User: How can an antibody grip a patch of strands, loops and helix where greasy side chains lie among charged and polar ones? My target is outer membrane protein assembly factor BamE from Candidatus Nitrohelix vancouverensis.

Target: MCLALVLCLGLAACGTTGQKFDENLFGSIENGKTTQKEILDMFGPPYQKGLENGDFIWVYEYNKYNLLSGNVSKDLHISFDRDGIVKSHQFMSN

Starting Fv: VH: QVQLVQSGAEVKKPGASVKVSCKASGYSIDDFIAHWVRQAPGQGLEWMGEIYPEYGITNYNEKFNTRVTMTRDTSTSTVYMELSSLRSEDTAVYYCVLNLLGSSPPWIYYWGQGTTVTVSS VL: DIQLTQSPSFLSASVGDRVTITCSASTSVLSVEWYQQKPGKAPKLLIYTTSNLQSGVPSRFSGSGSGTEFTLTISSLQPEDFATYYCHQDIVGQFTFGQGTKLEIK

Computed backbone of the complex, before any changes:
Amino acid sequence: MCLALVLCLGLAACGTTGQKFDENLFGSIENGKTTQKEILDMFGPPYQKGLENGDFIWVYEYNKYNLLSGNVSKDLHISFDRDGIVKSHQFMSN
Amino acid sequence: QVQLVQSGAEVKKPGASVKVSCKASGYSIDDFIAHWVRQAPGQGLEWMGEIYPEYGITNYNEKFNTRVTMTRDTSTSTVYMELSSLRSEDTAVYYCVLNLLGSSPPWIYYWGQGTTVTVSS
Amino acid sequence: DIQLTQSPSFLSASVGDRVTITCSASTSVLSVEWYQQKPGKAPKLLIYTTSNLQSGVPSRFSGSGSGTEFTLTISSLQPEDFATYYCHQDIVGQFTFGQGTKLEIK
């Protein structure tokens, strides 16, 4: 590790987990209408697929770590009914 | 009833390339997220990469990133995996694994029958 | 990158035994799949999204777990259950399998 850090605090620990997604599109999601294919077209690949409270979900997650400017965290949870139609969605950010 | 049919077995020399196909009968390949998984003799399952229906987005396992290319052809409902600069350790059965979008239930993975690729001097 | 570690890697049991296989994830995941693979065959999906039994799979198979710990249970082992079992998770860019658990029937 080069320690220009002792001489400066300019060595920012930066990291990213998950994938960027366009949160401006979340307003286009219509519960009871929007399909899995449409969600994929809007946001790309989900970070995770699974179950949450008995519902089939896709999770979109983006986290960026920066010691100088602070952290960014964005999460979009989309639940689907058994036919792959959006049942509910929630967006959370810091 | 998703039925996936992969191309036939291949015998290759080191340094050659192989292109394996996987056809989804009765569905558009745009209805699937597609993965390729291989299994060397006596070994576990190893993910090689994935291709999404939108805009040709791919994610490759870093181990293969310089040697693998995944493509799709909507007109024939087929996904492809091409592996270049083959080595003897690439001898394996190669599987396509497809996740059908909009299925009921929505998280089912369908496996092709497998394609044996043998790399020998 | 996420790793799935199965325990045990090898198991020998008798017909009628209750068998439990565990899958530990290096970080929290929402769910796992369980596959059965017999020699010379493609893996067969048993359980999807942790606990949902795939159509045509005998009810003696069940799955449970959350976070970093997941289990596959066979309530009464049958001779046809001789196989290798894999857990699997699907995080984008990390379609990960456990190392496998080989189950032999005494």

Reply: It has to cover nonpolar surface without stranding polar groups away from water. Every structure and binding outcome here is computed, not measured. H: and L: mark the antibody's heavy and light chains, target residues have no prefix, and numbering runs sequentially along each chain.

User: Does H:W107Y + L:L30I do anything to binding at all?

Reply: Yes, it is predicted to weaken it. The mutations shrink a CDR-H3 aromatic and shift a branch point in CDR-L1. Neither design docks reliably, so contacts cannot say why. The start remains the reference, our best design so far.

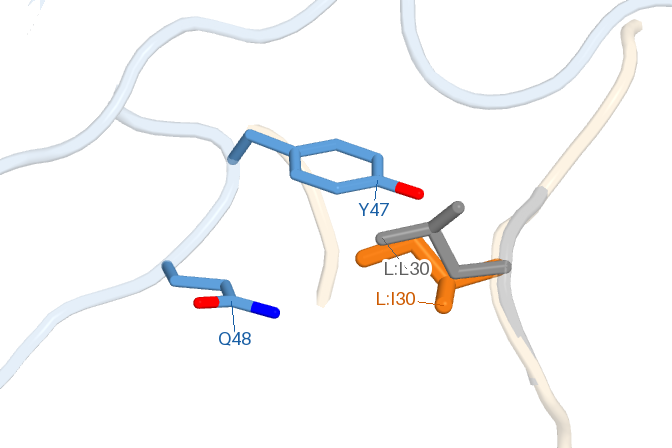
L:L30I near target Y47 and Q48, with the old binder overlaid on the new pose, the old side chain gray, the new orange and target residues blue. The close-ups each come from a single predicted structure, whose polar contacts are dashed; some don't hold up in repeat predictions, and the text doesn't count them.

User: Could H:S103D + L:S31N give a tighter hold?

Reply: No, the modelled hold stays similar. An acid in CDR-H3 and an amide in CDR-L1 leave the placement uncertain, and neither is kept.

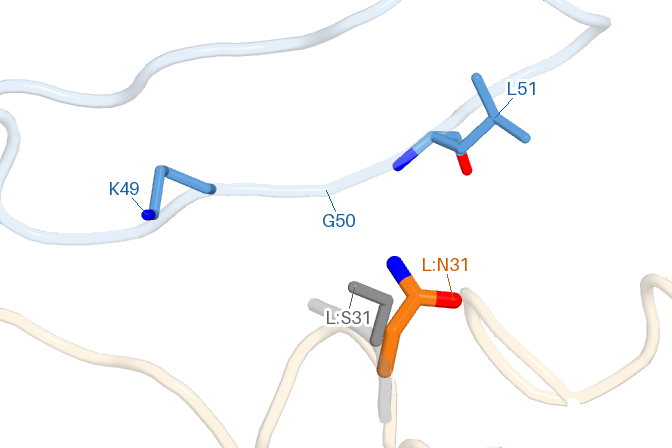
L:S31N with target K49, G50 and L51.

User: If the reference acquires L:S28R + L:I91L, which way does binding move?

Reply: Downward, the prediction says. CDR-L1 gains a positive charge and CDR-L3 swaps isomers, but there is no dependable interface to interpret.

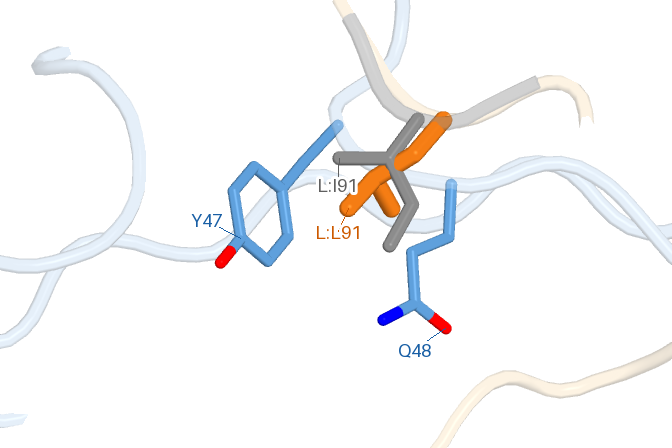
L:I91L beside target Y47 and Q48.

User: Is L:L30D + L:S51G likely to be harmful?

Reply: Yes, harm is expected. An acid replaces a CDR-L1 hydrophobe, and glycine may loosen CDR-L2. With docking still unresolved, the cause is unknown.

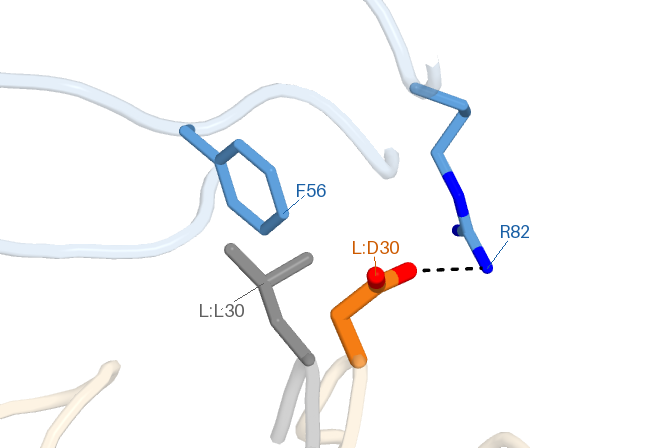
L:L30D with target F56 and R82, the old binder overlaid on the new pose.

User: Does H:S103G + L:I91E retain, exceed or fall short of the reference's binding?

Reply: It is computed to fall short. CDR-H3 loses a hydroxyl and CDR-L3 gains a charge, again without trustworthy contacts to explain the result.

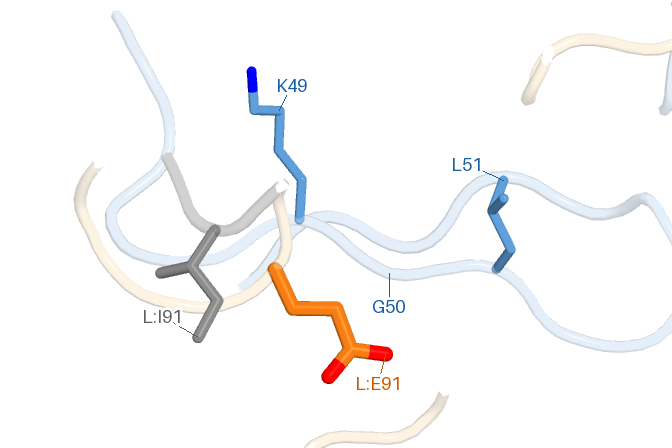
L:I91E with target K49, G50 and L51, the old binder overlaid on the new pose.

User: Quick question: does H:W107F + L:V92I make it bind better?

Reply: Yes, predicted binding goes up, and a credible arrangement appears where there was none. In CDR-H3, H:F107 rests against K49, G50, F56, I57 and W58 on the target's strands. In CDR-L3, L:I92 touches Q19, P45 and Y47, and hydrogen-bonds to Y47 backbone to backbone. Both nonpolar side chains plausibly suit these partly aromatic surfaces, though their contributions cannot be separated. This becomes the reference.

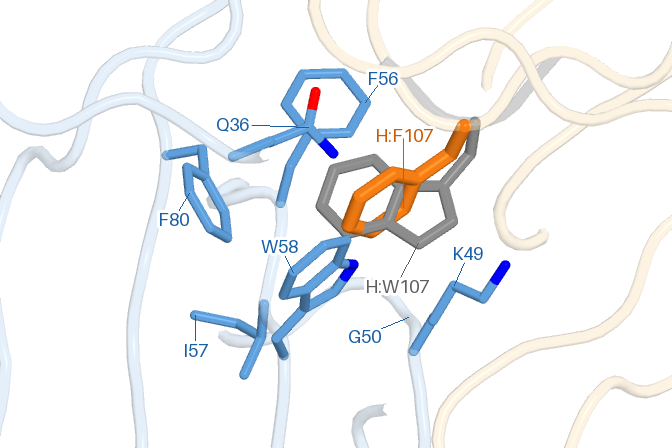
H:W107F among target K49, G50, F56, I57 and W58.

User: Does H:P106Q + L:I91K affect binding at all?

Reply: Yes, it greatly weakens predicted binding. In the reference, H:P106 in CDR-H3 meets F56 and R82, while L:I91 lies against Y47 and Q48. The variant has no reliable placement. Losing proline's rigidity, putting charge on a packing surface, or both could be responsible.

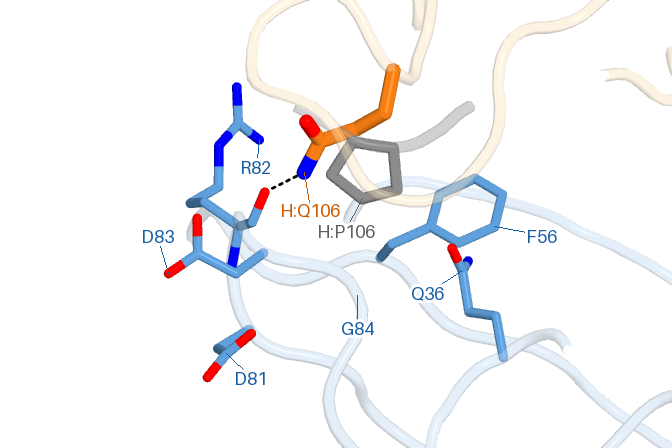
H:P106Q with target Q36, F56 and the stretch around R82.

User: Could H:L100P + H:G102E tighten the hold?

Reply: Yes, the modelled hold is far tighter, making this the new reference. Both mutations sit in CDR-H3. H:L100 has no consistent contact, whereas the backbone of H:P100 hydrogen-bonds to K49. H:E102 leans on Q36 in the helix, replacing glycine's backbone bond to it.

The antibody also shifts. Backbone bonds form from H:L101 to K49 and H:S103 to Q36, and H:Y55 reaches P45. Lost are H:P53 against L40, H:L101 against W58 and the H:S104 bond to R82's backbone. Adding proline and removing glycine may steady the loop with its backbone facing polar partners.

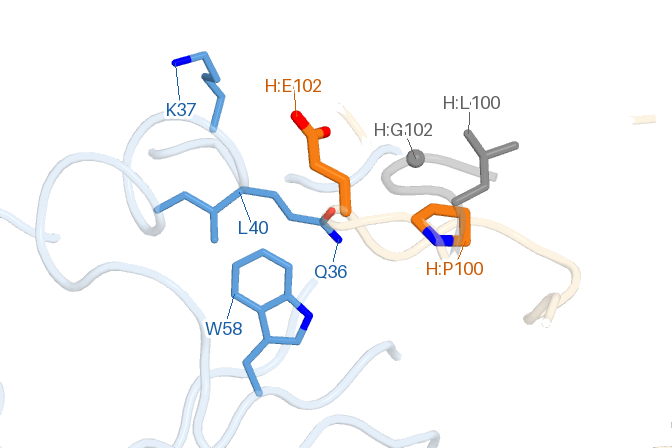
H:L100P + H:G102E with target Q36, K37, L40 and W58, the old binder overlaid on the new pose.

User: Suppose the reference acquires H:S103P + L:T49D. Where does binding go?

Reply: Sharply downward in the prediction, with no dependable docking left. H:S103 normally touches F56 and hydrogen-bonds to Q36 and W58, and proline has neither its hydroxyl nor its backbone NH. L:T49 in CDR-L2 covers G50 and L51, where a carboxylate may be costly to bury. Either could explain the drop.

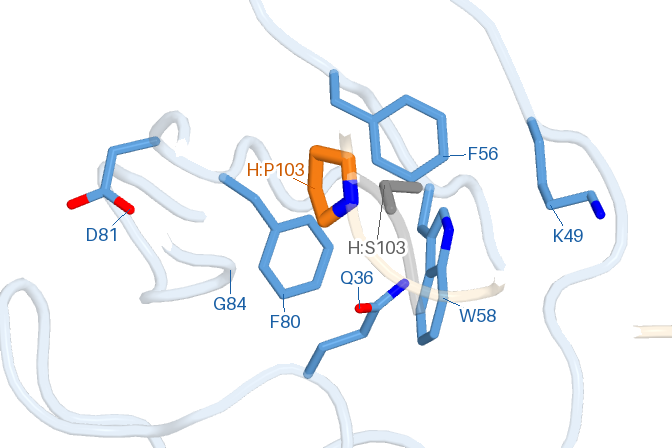
H:S103P with target Q36, K49, F56 and W58.

User: Is H:P100D + L:V29H likely to hurt?

Reply: Yes, it is predicted to. H:D100 loses proline's backbone bond to K49, and L:H29 in CDR-L1 loses valine's glancing touch on Q48. The H:L101 bond to K49 also goes, as do H:E102 against Q36 and H:Y55 against P45. H:D31 gains a K37 salt bridge and contact with L40, apparently too little to repay the disturbance to CDR-H3.

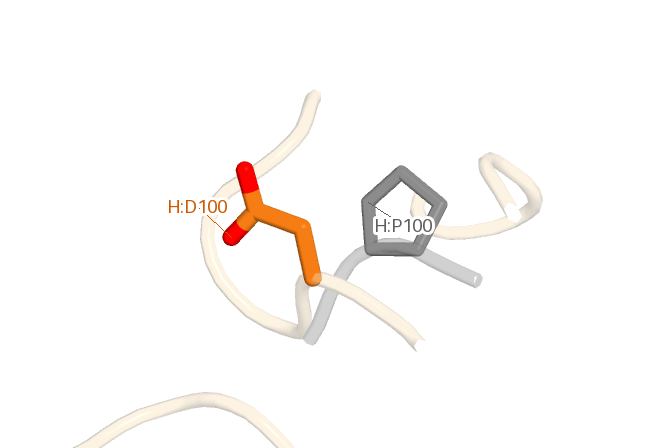
H:P100D, with no target residue close enough to draw.

User: Determine whether H:F107N + L:S31W retains, exceeds or falls short of the reference.

Reply: It exceeds it in computed binding and becomes the reference. H:N107 gives up phenylalanine's contacts, which at this stage are L51 and F56. Where L:S31 only grazes K49, L:W31 spreads across Q48, K49, G50, E52 and I57 and hydrogen-bonds to E52. An indole offers a broad face and an NH donor, which seems apt for this mixed surface.

Nearby, H:N99 bonds to K49 and L:Y48 meets L51. L:L30 gains V59 but loses K49 and its backbone bond to Q48.

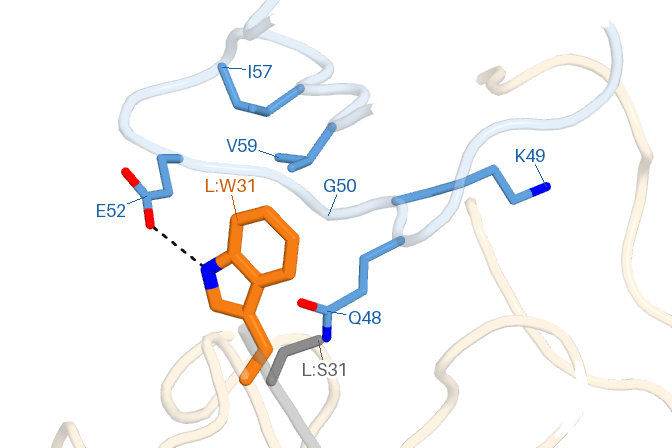
L:S31W with target Q48, K49, G50, E52, I57 and V59.

User: Quickly, does H:N107F + L:I91K improve binding?

Reply: No, it is expected to bind far worse. H:N107 has no stable contact to lose, but L:I91 sits against Y47 and Q48, and the variant no longer docks convincingly. The lysine, shared with round seven, is the likelier cause.

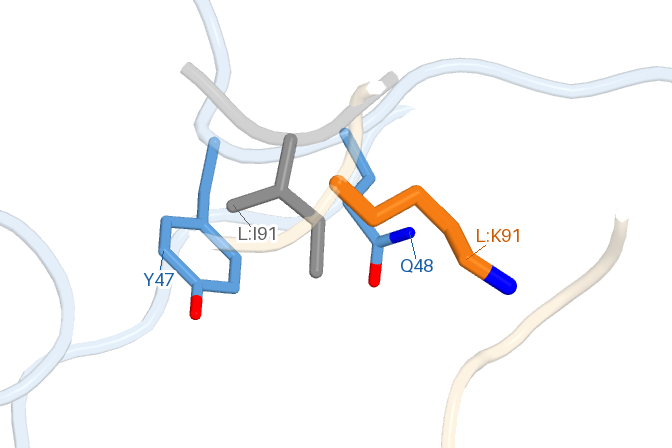
L:I91K near target Y47 and Q48, the variant overlaid on the earlier design's pose.

User: Does H:I57T + H:N107F do anything to binding?

Reply: Not really, it is predicted to be neutral, so the reference stays. Neither H:I57 nor H:T57 in CDR-H2 steadily touches the target. H:F107 picks up K49 and G50, and H:L101 reaches P45, without evident benefit. Phenylalanine thus looks tolerated, which points toward L:S31W in round eleven and L:I91K in round twelve, although neither is isolated.

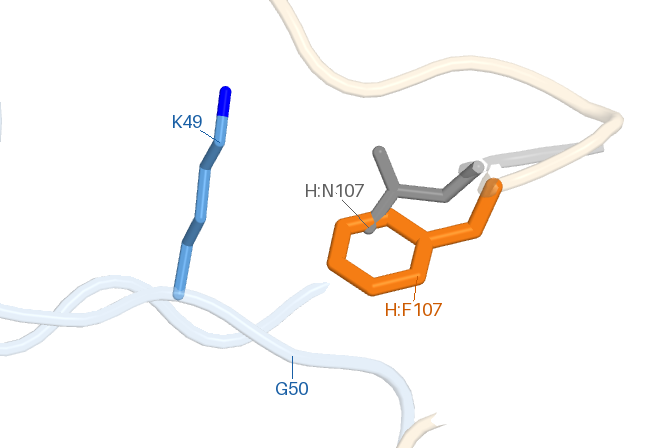
H:N107F beside target K49 and G50.

User: Could H:S103G + L:I91K give a firmer grip?

Reply: No, the modelled grip is far looser, and the placement becomes uncertain. Glycine removes the serine side chain beside F56 and W58, while lysine again replaces isoleucine against Y47 and Q48. Every variant with L:I91K drops steeply, but the glycine may contribute too.

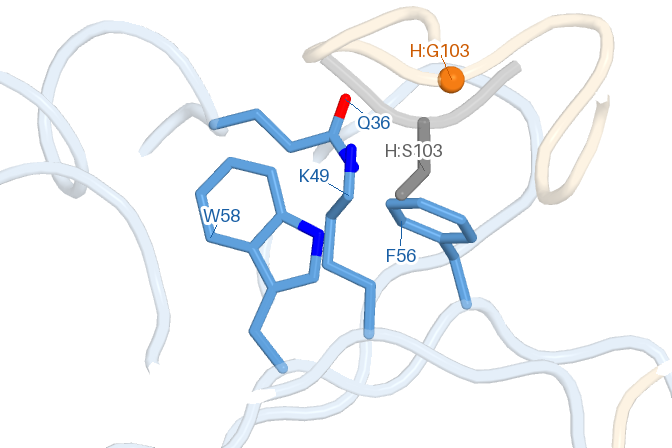
H:S103G with target Q36, K49, F56 and W58.

User: If the reference takes on H:L101Y + L:I91V, which direction does binding move?

Reply: Far downward, as computed. H:Y101 keeps leucine's contact with L40 and adds P45, but loses the backbone bond to K49. L:V91 still meets Y47 and Q48. H:E54 gains a K37 salt bridge and H:P106 reaches G50 and L51, while H:S103 loses its W58 bond, H:P105 leaves F56 and L:W31 leaves Q48. The bulkier ring may displace CDR-H3, though valine cannot be cleared.

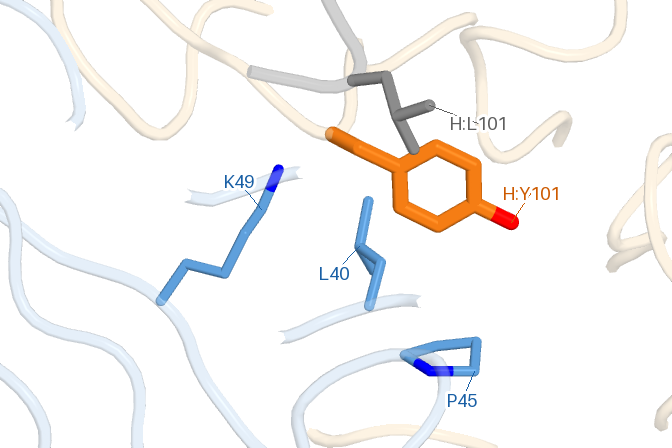
H:L101Y with target L40, P45 and K49.

User: Which design comes out best overall?

Reply: The one from round eleven, carrying H:L100P + H:G102E + H:W107N + L:S31W + L:V92I relative to the start. Its predicted binding is far better, with moderate confidence in the interface.

Final Fv: VH: QVQLVQSGAEVKKPGASVKVSCKASGYSIDDFIAHWVRQAPGQGLEWMGEIYPEYGITNYNEKFNTRVTMTRDTSTSTVYMELSSLRSEDTAVYYCVLNPLESSPPNIYYWGQGTTVTVSS VL: DIQLTQSPSFLSASVGDRVTITCSASTSVLWVEWYQQKPGKAPKLLIYTTSNLQSGVPSRFSGSGSGTEFTLTISSLQPEDFATYYCHQDIIGQFTFGQGTKLEIK

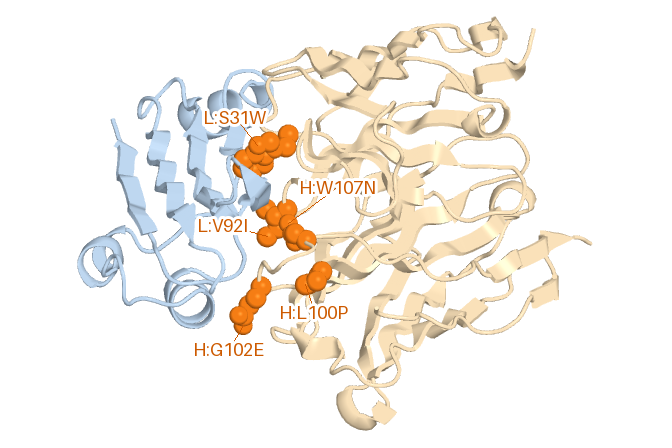
The whole final complex, with the target pale blue, the binder pale orange and side chains that differ from the start as orange spheres.

User: So what does this target want from a binder?

Reply: The predictions favor a CDR-H3 that presents its backbone to K49 and Q36. That means proline at H:100, leucine at H:101 against L40, glutamate at H:102, and a small hydroxyl side chain at H:103 for W58. H:N99 adds a bond to K49, H:P105 covers F56, and the rings of H:Y52 and H:Y55 meet P45. With the rest in place, H:107 appears to accept asparagine or phenylalanine.

Along the strand from Y47 to E52, they favor a broad aromatic with a hydrogen-bond donor at L:31 and isoleucines at L:91 and L:92. L:L30 and L:Y48 add packing, while the polar L:T49 and L:N52 bond to L51's backbone.

They disfavor charge at L:91 most consistently, and even variants with leucine or valine there fare worse. Aspartate at H:100 or L:49, tyrosine at H:101, proline or glycine at H:103 and glutamine at H:106 are also suspect. Because the mutations all come in pairs, each single-position preference remains an inference.